Client: The target is a bacterial RidA family protein: MQLVLLSIETGRSLLVSGTTATHRETLIGGLIHITNALLIDKIEGAIQSLGGRIEDVVRTRIYIADPEIWEPVTRAHGQRFRHIRPTNTLVRAGLIGEGYLVEIEAEALALETPD

The starting minibinder is: SEQLEEIRSLYVKMRDSDDVDEFEDYLNDALDAIRDFLEDNPDSDDEEEVDEVENFYYDLKYIKFNIKKHGDEEFEDYKMGAAKQIEIIDKLLQ

This is the structural model for those sequences.
């Protein structure tokens, strides 16, 4: 049985740098609301500026400084991505920056016509 | 809705509380009121309203965790957060 490796040569990979929220922002604005409004809306805006759509997202990575916030952060992600279902990784990490609590980065794949 | 008005009134009491222990007592009452709302509205056609009320639940659980971890160190921020949440509830009540 031969293993076949397929590549998508007509697609564009759209990469969005990590967007961040601080601990204080999440206390005042609500952790889920800040995750949706500040982080995921910024990701969508960046993808749109590159000619993609949020539906084109194939991967997200979520970095949290405090493991105890995993459930509300995951809920916010699910509310926005439930029907898109990108691959996702949730990792506890020390975030670079004073007071940063959550960081999300994303990758989208926008298909192009070969010609 | 009468349940959202009850929830709102508990956030007002949180905003106006004098110390973190009083704040947490009202927070626990709000968690109970939110749980009752969600049990009464499991199949709401208004997905946005139910999702928003569920978000209140997780946001309050997060504050409760911070009270346990930090005591009263962030109490003024908790009150500011309650005030902000009232604004969100008011939009739902429109």
């Amino acid at each position: 049985m031969q293993l076949v490796l397929l590549s998508i040569e007509t697609g564009r990979s759209l990469l969005v740098s990590g967007t961040t929220a601080t601990h204080r922002e999440t206390l005042i604005g609500g952790l889920i609301h800040i995750t949706n409004a500040l982080l995921i809306d910024k990701i969508e805006g960046a993808i749109q500026s590159l000619g993609g759509r949020i539906e084109d997202v194939v991967r997200t990575r979520i970095y949290i400084a405090d493991p105890e916030i995993w459930e509300p952060v995951t809920r916010a992600h699910g509310q926005r991505f439930r029907h898109i279902r990108p691959t996702n990784t949730l990792v506890r990490a020390g975030l670079i920056g004073e007071g940063y609590l959550v960081e999300i980065e994303a990758e989208a794949l926008a298909l192009e016509t070969p010609d | 809705s009468e349940q959202l008005e009850e929830i709102r009134s508990l956030y007002v009491k949180m905003r106006d509380s004098d110390d973190v222990d009083e704040f947490e007592d009202y927070l626990n009452d709000a968690l109970d009121a939110i749980r009752d709302f969600l049990e009464d509205n499991p199949d709401s056609d208004d997905e946005e309203e139910v999702d928003e009320v569920e978000n209140f639940y997780y946001d309050l659980k997060y504050i409760k965790f911070n009270i346990k971890k930090h005591g009263d160190e962030e109490f003024e921020d908790y009150k500011m957060g309650a005030a902000k949440q009232i604004e969100i509830i008011d939009k739902l009540l429109q």

Consultant: The structures and binding outcomes here are all computed predictions, not measurements.

Client: What do F56Y, Y58V and N66V do to the starting binder?

Consultant: Together they are predicted to be neutral, so the start remains the template, our best design so far. On binder helix 3, V58 keeps the tyrosine's contacts with target I32, E71 and R75 and adds P72. V66 rests against target H23 and L27, which the asparagine only grazed, while position 56 makes no lasting contact either way. Hydrogen bonds from binder E52 to target H33 and binder D59 to the target L31 backbone disappear, perhaps offsetting the added packing.

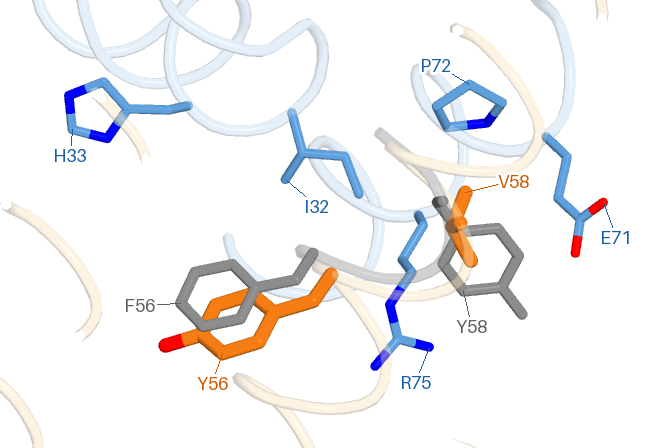
Y58V and F56Y near target I32, H33, E71, P72 and R75, with old side chains gray, new ones orange and target residues blue. Dashes in these pictures mark polar contacts in a single prediction; the description keeps to bonds found in a majority of the models.

Client: What about D59Q with K84R?

Consultant: The pair is predicted to weaken binding sharply. Binder D59 lay against target G30 and hydrogen-bonded to the L31 and I32 backbone, while K84, on helix 4, hardly reached target I28. The variant has no reliable placement, so its contacts cannot tell us which swap matters.

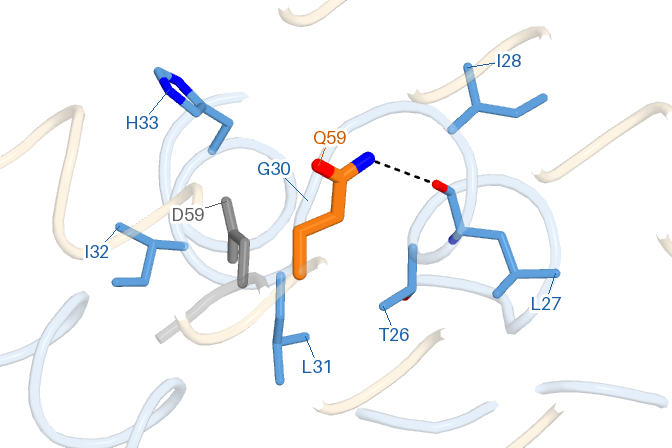
D59Q beside target T26, L27, G30, L31 and I32.

Client: And E52S, I63H and E74N?

Consultant: That trial ranks lower, with an uncertain binding mode. Binder E52 and E74 hydrogen-bonded to target H33 and H23 respectively, and I63 touched target L27. Shorter side chains may fall short of those histidines, and a polar ring may suit the leucine less well.

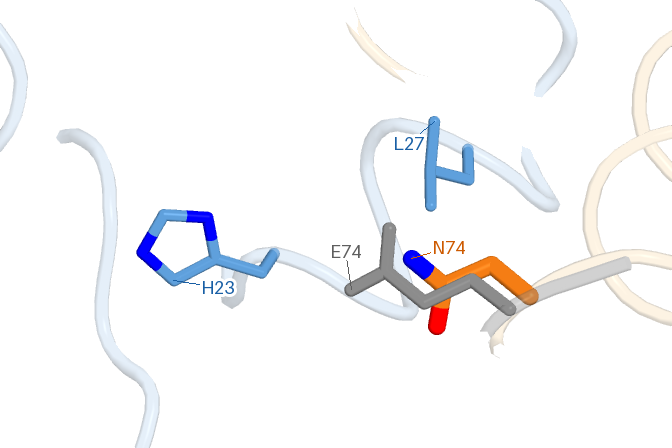
E74N near target H23 and L27.

Client: How do E52L, F65L and G81R fare?

Consultant: They are predicted to be deleterious. Leucine cannot make binder E52's hydrogen bond, and offers less surface than the F65 ring did against target E68. Arginine may also crowd target L27 and I28, which binder G81 just brushed. With no dependable structure, these remain inferences.

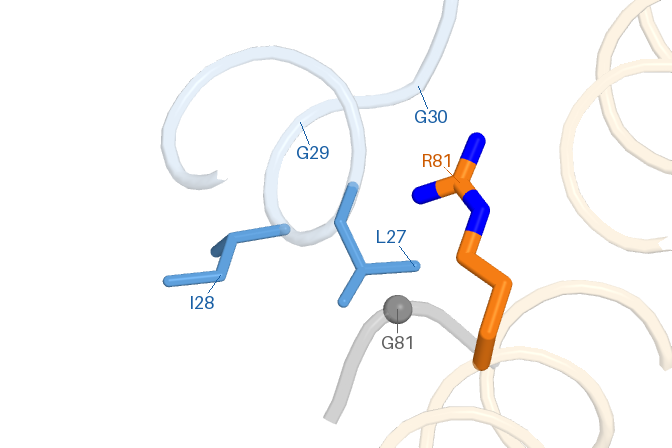
G81R beside target L27, I28, G29 and G30.

Client: What happens with Y58K, E74M and D77T?

Consultant: The design ranks far lower and finds no convincing fit. Binder D77's salt bridge to target R24 and E74's hydrogen bond to target H23 both lose their acids. Lysine at 58 also replaces a ring with a positive charge where target R75 could repel it.

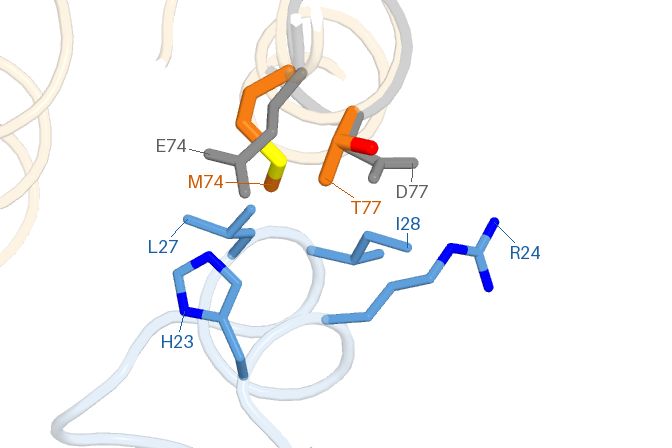
D77T and E74M laid onto the template's pose, near target H23, R24, L27 and I28.

Client: What of D59Q, Y62W and F65Y?

Consultant: These are predicted to strengthen binding greatly, and all three enter the template. Binder Y62 touched target L27, L31 and I69 and hydrogen-bonded to H23. The larger W62 keeps that packing, spreads onto target H23, D66, E68 and L101, and hydrogen-bonds to T26 instead. Binder Q59 bonds to the backbone of target T26, L27 and L31, while Y65 keeps the contact with target E68 and gains a hydrogen bond to D66.

A fuller pocket with polar links on either side is a plausible explanation. Since D59Q also appeared in a much poorer design, its value may depend on its companions.

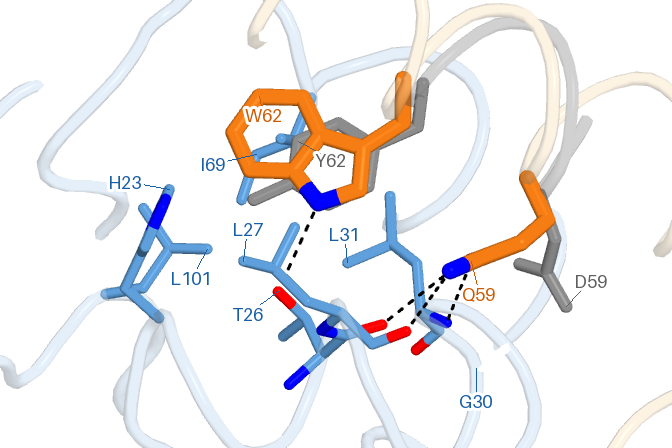
Y62W and D59Q among target H23, T26, L27, G30, L31, I69 and L101.

Client: From that template, what do Q59S and Y65R give?

Consultant: A large predicted loss of binding, and no trustworthy arrangement of the complex. Serine is probably too short for binder Q59's links to the target backbone. Arginine complements target D66 and E68 in charge, but may not reproduce the tyrosine's flat packing.

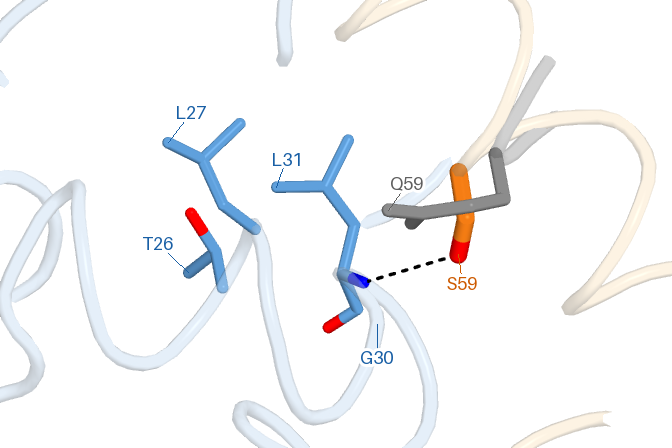
Q59S near target T26, L27, G30 and L31.

Client: And Q59D, K61R and W62Y?

Consultant: This combination ranks much lower. Binder D59 and Y62 resume their original contacts, giving up the bonds to target T26 and the reach to L101, while position 61 stays out of the interface. Y65 is still present, so it apparently cannot sustain the gain alone.

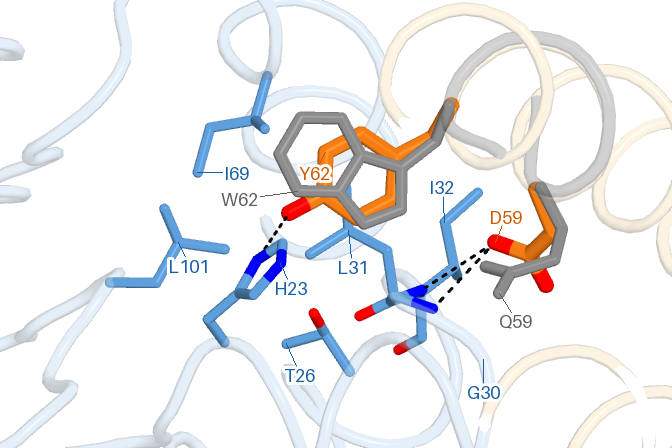
W62Y and Q59D among target H23, T26, G30, L31, I32, I69 and L101.

Client: How about Y65K, N66I and A83S?

Consultant: They are predicted to be strongly deleterious. Binder K65 still touches target E68 but loses D66, and binder W62 loses its hydrogen bond to target T26 and its contact with E68. Binder I66 meets target H23, and position 83 makes no persistent contact. A new salt bridge from binder K69 to target E68 does not compensate. Possibly the tyrosine helps seat the tryptophan.

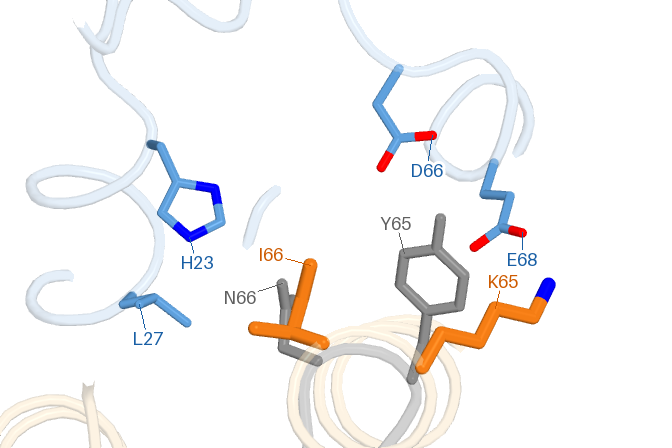
Y65K and N66I near target H23, L27, D66 and E68.

Client: What follows from E54D, W62E and E74D?

Consultant: Predicted binding falls steeply, and the binder's placement becomes unclear. W62E puts a charge where the ring met hydrophobic target L27, L31 and I69, near acidic D66 and E68, a likely mismatch. Shortening binder E54 and E74 could also strain their respective links to target R75 and H23.

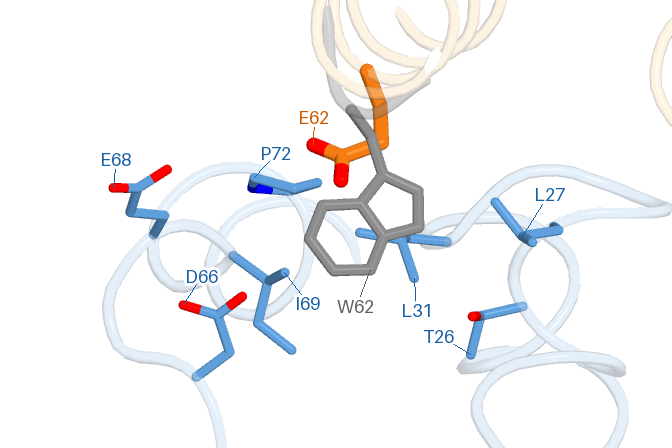
W62E among target T26, L27, L31, D66, E68, I69 and P72.

Client: What if W62Y comes with Y65F?

Consultant: That ranks far lower, with no well-defined complex. The swaps remove the broad tryptophan ring and the hydroxyl that bonded to target D66. What remains is the starting binder plus D59Q, so the glutamine seems insufficient without the larger side chains.

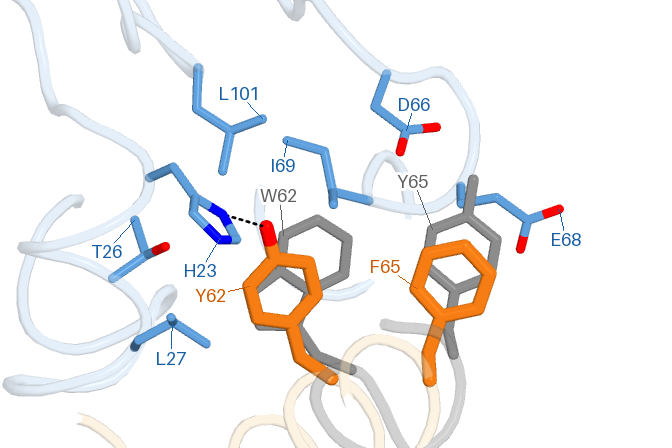
W62Y and Y65F near target H23, T26, L27, D66, E68, I69 and L101.

Client: And Y65N with K84R?

Consultant: They are predicted to weaken binding substantially. Binder N65 hydrogen-bonds to target E68 rather than D66 and lacks the ring's packing, while R84 moves into contact with target I28. Binder W62 again loses target E68 and its hydrogen bond to T26, though it still touches T26. This fits the idea that Y65 supports it.

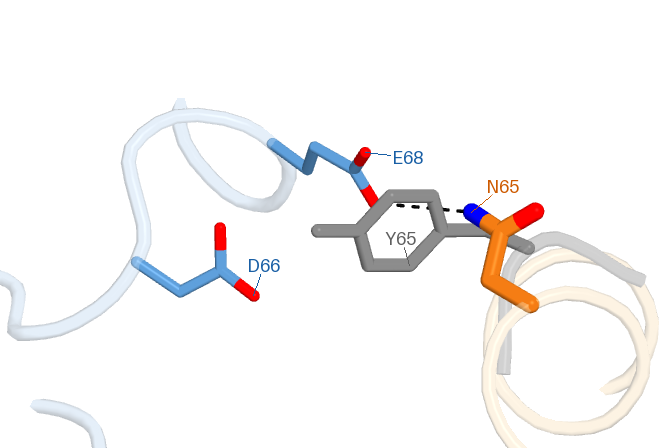
Y65N beside target D66 and E68.

Client: What about Y65N with G81R?

Consultant: This trial also ranks much lower, and its geometry is unresolved. It gives up binder Y65's hold on target D66 and E68 and adds bulk near target L27 and I28. Each swap has appeared in another poorer design, but neither has been tried alone.

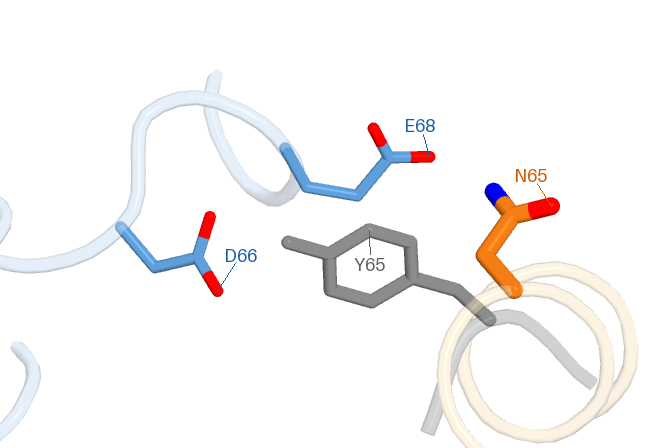
Y65N laid onto the template's pose, beside target D66 and E68.

Client: How do Y78F and M80K compare?

Consultant: They are predicted to be beneficial, and both join the template. On helix 4, F78 touches target L27 as the tyrosine did, so the hydroxyl seems dispensable. K80 keeps the methionine's contact with target I28, but brings a positive charge close to target R24, normally a drawback. Elsewhere, binder D51 gains a backbone hydrogen bond with target R75. The contacts do not clearly explain the improvement.

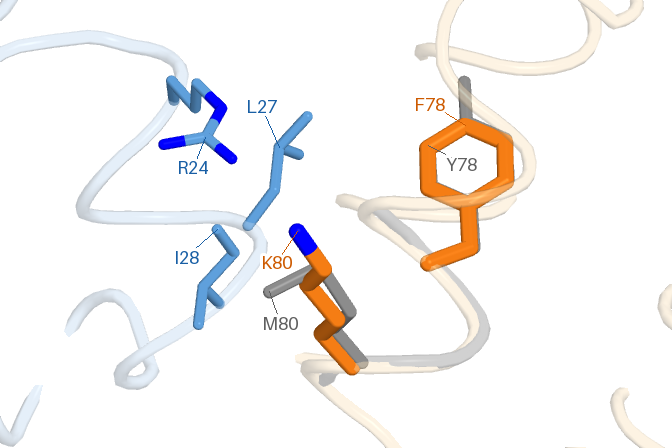
M80K and Y78F near target R24, L27 and I28.

Client: What do E52R, H70L and I88K do?

Consultant: They are predicted to be highly deleterious, leaving no credible docked structure. Binder E52 hydrogen-bonded to target H33 and binder I88 lay against it, whereas H70 had no consistent contact. Surrounding that histidine with positive side chains may be unfavorable.

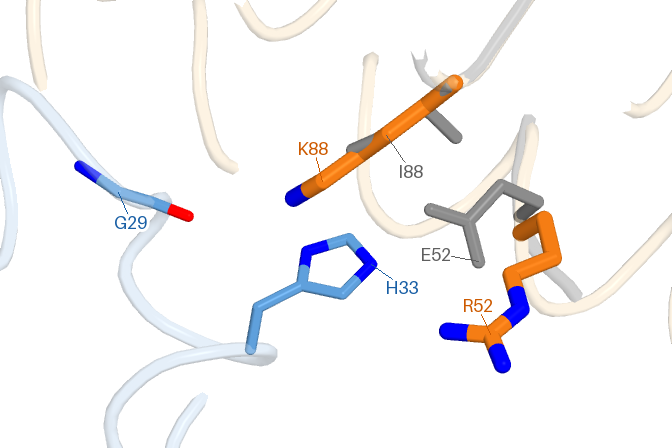
I88K and E52R laid onto the template's pose, near target G29 and H33.

Client: And E74R, D77N and F78L?

Consultant: The variant ranks far below the template and cannot be placed with confidence. Binder E74, which bonded to target H23, reverses its charge, and D77 loses the charge behind its salt bridge with target R24. Leucine also offers target L27 less surface than binder F78 did. Any of these could contribute.

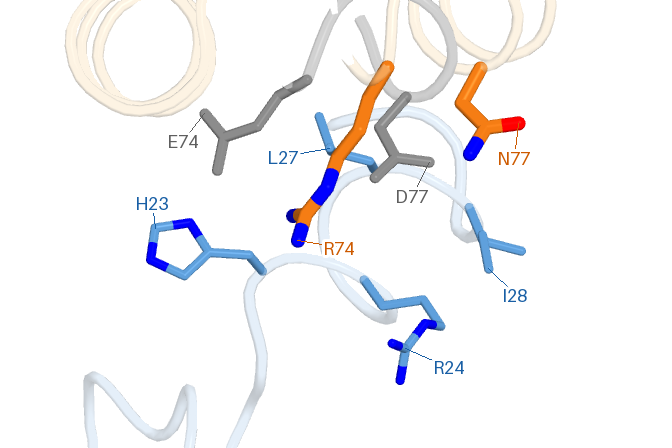
D77N and E74R near target H23, R24, L27 and I28.

Client: Which design is best overall?

Consultant: The one carrying D59Q, Y62W, F65Y, Y78F and M80K. It ranks far above the start, and its interface is predicted with confidence.

Its sequence is: SEQLEEIRSLYVKMRDSDDVDEFEDYLNDALDAIRDFLEDNPDSDDEEEVDEVENFYYQLKWIKYNIKKHGDEEFEDFKKGAAKQIEIIDKLLQ

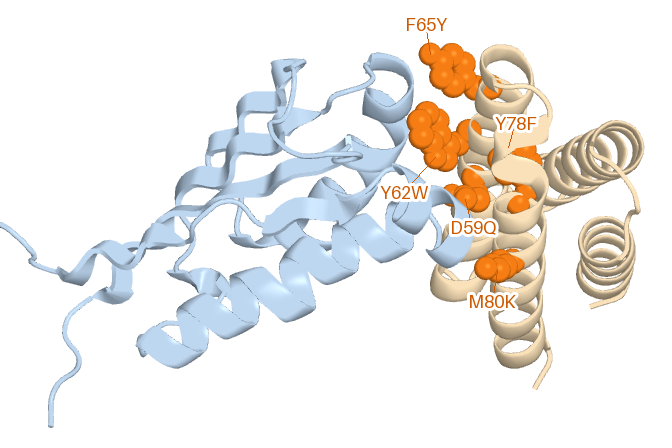
The final complex, with the target pale blue, the binder pale orange and the side chains that differ from the start as orange spheres.

Client: So what does this target want from a binder?

Consultant: The predictions favor a cooperating group on binder helix 3. Tryptophan at 62 covers target L27, L31, I69 and L101, tyrosine at 65 offers a ring and hydroxyl to target E68 and D66, and glutamine at 59 reaches the target backbone. Around them, the favored designs keep binder acids E52, E54, E74 and D77 facing target H33, R75, H23 and R24 respectively. Nonpolar surface at binder 63 and 78 meets target L27, and either tyrosine or valine at 58 appears able to cover target I32.

The predictions disfavor smaller residues at 62, replacing Y65, shortening or removing those acids, and arginine at 81. Charge matching alone seems a poor guide, since neither lysine nor arginine at 65 appears in a design that matches the tyrosine version. Because the swaps came in groups, these preferences are firmer for the combinations than for any single position.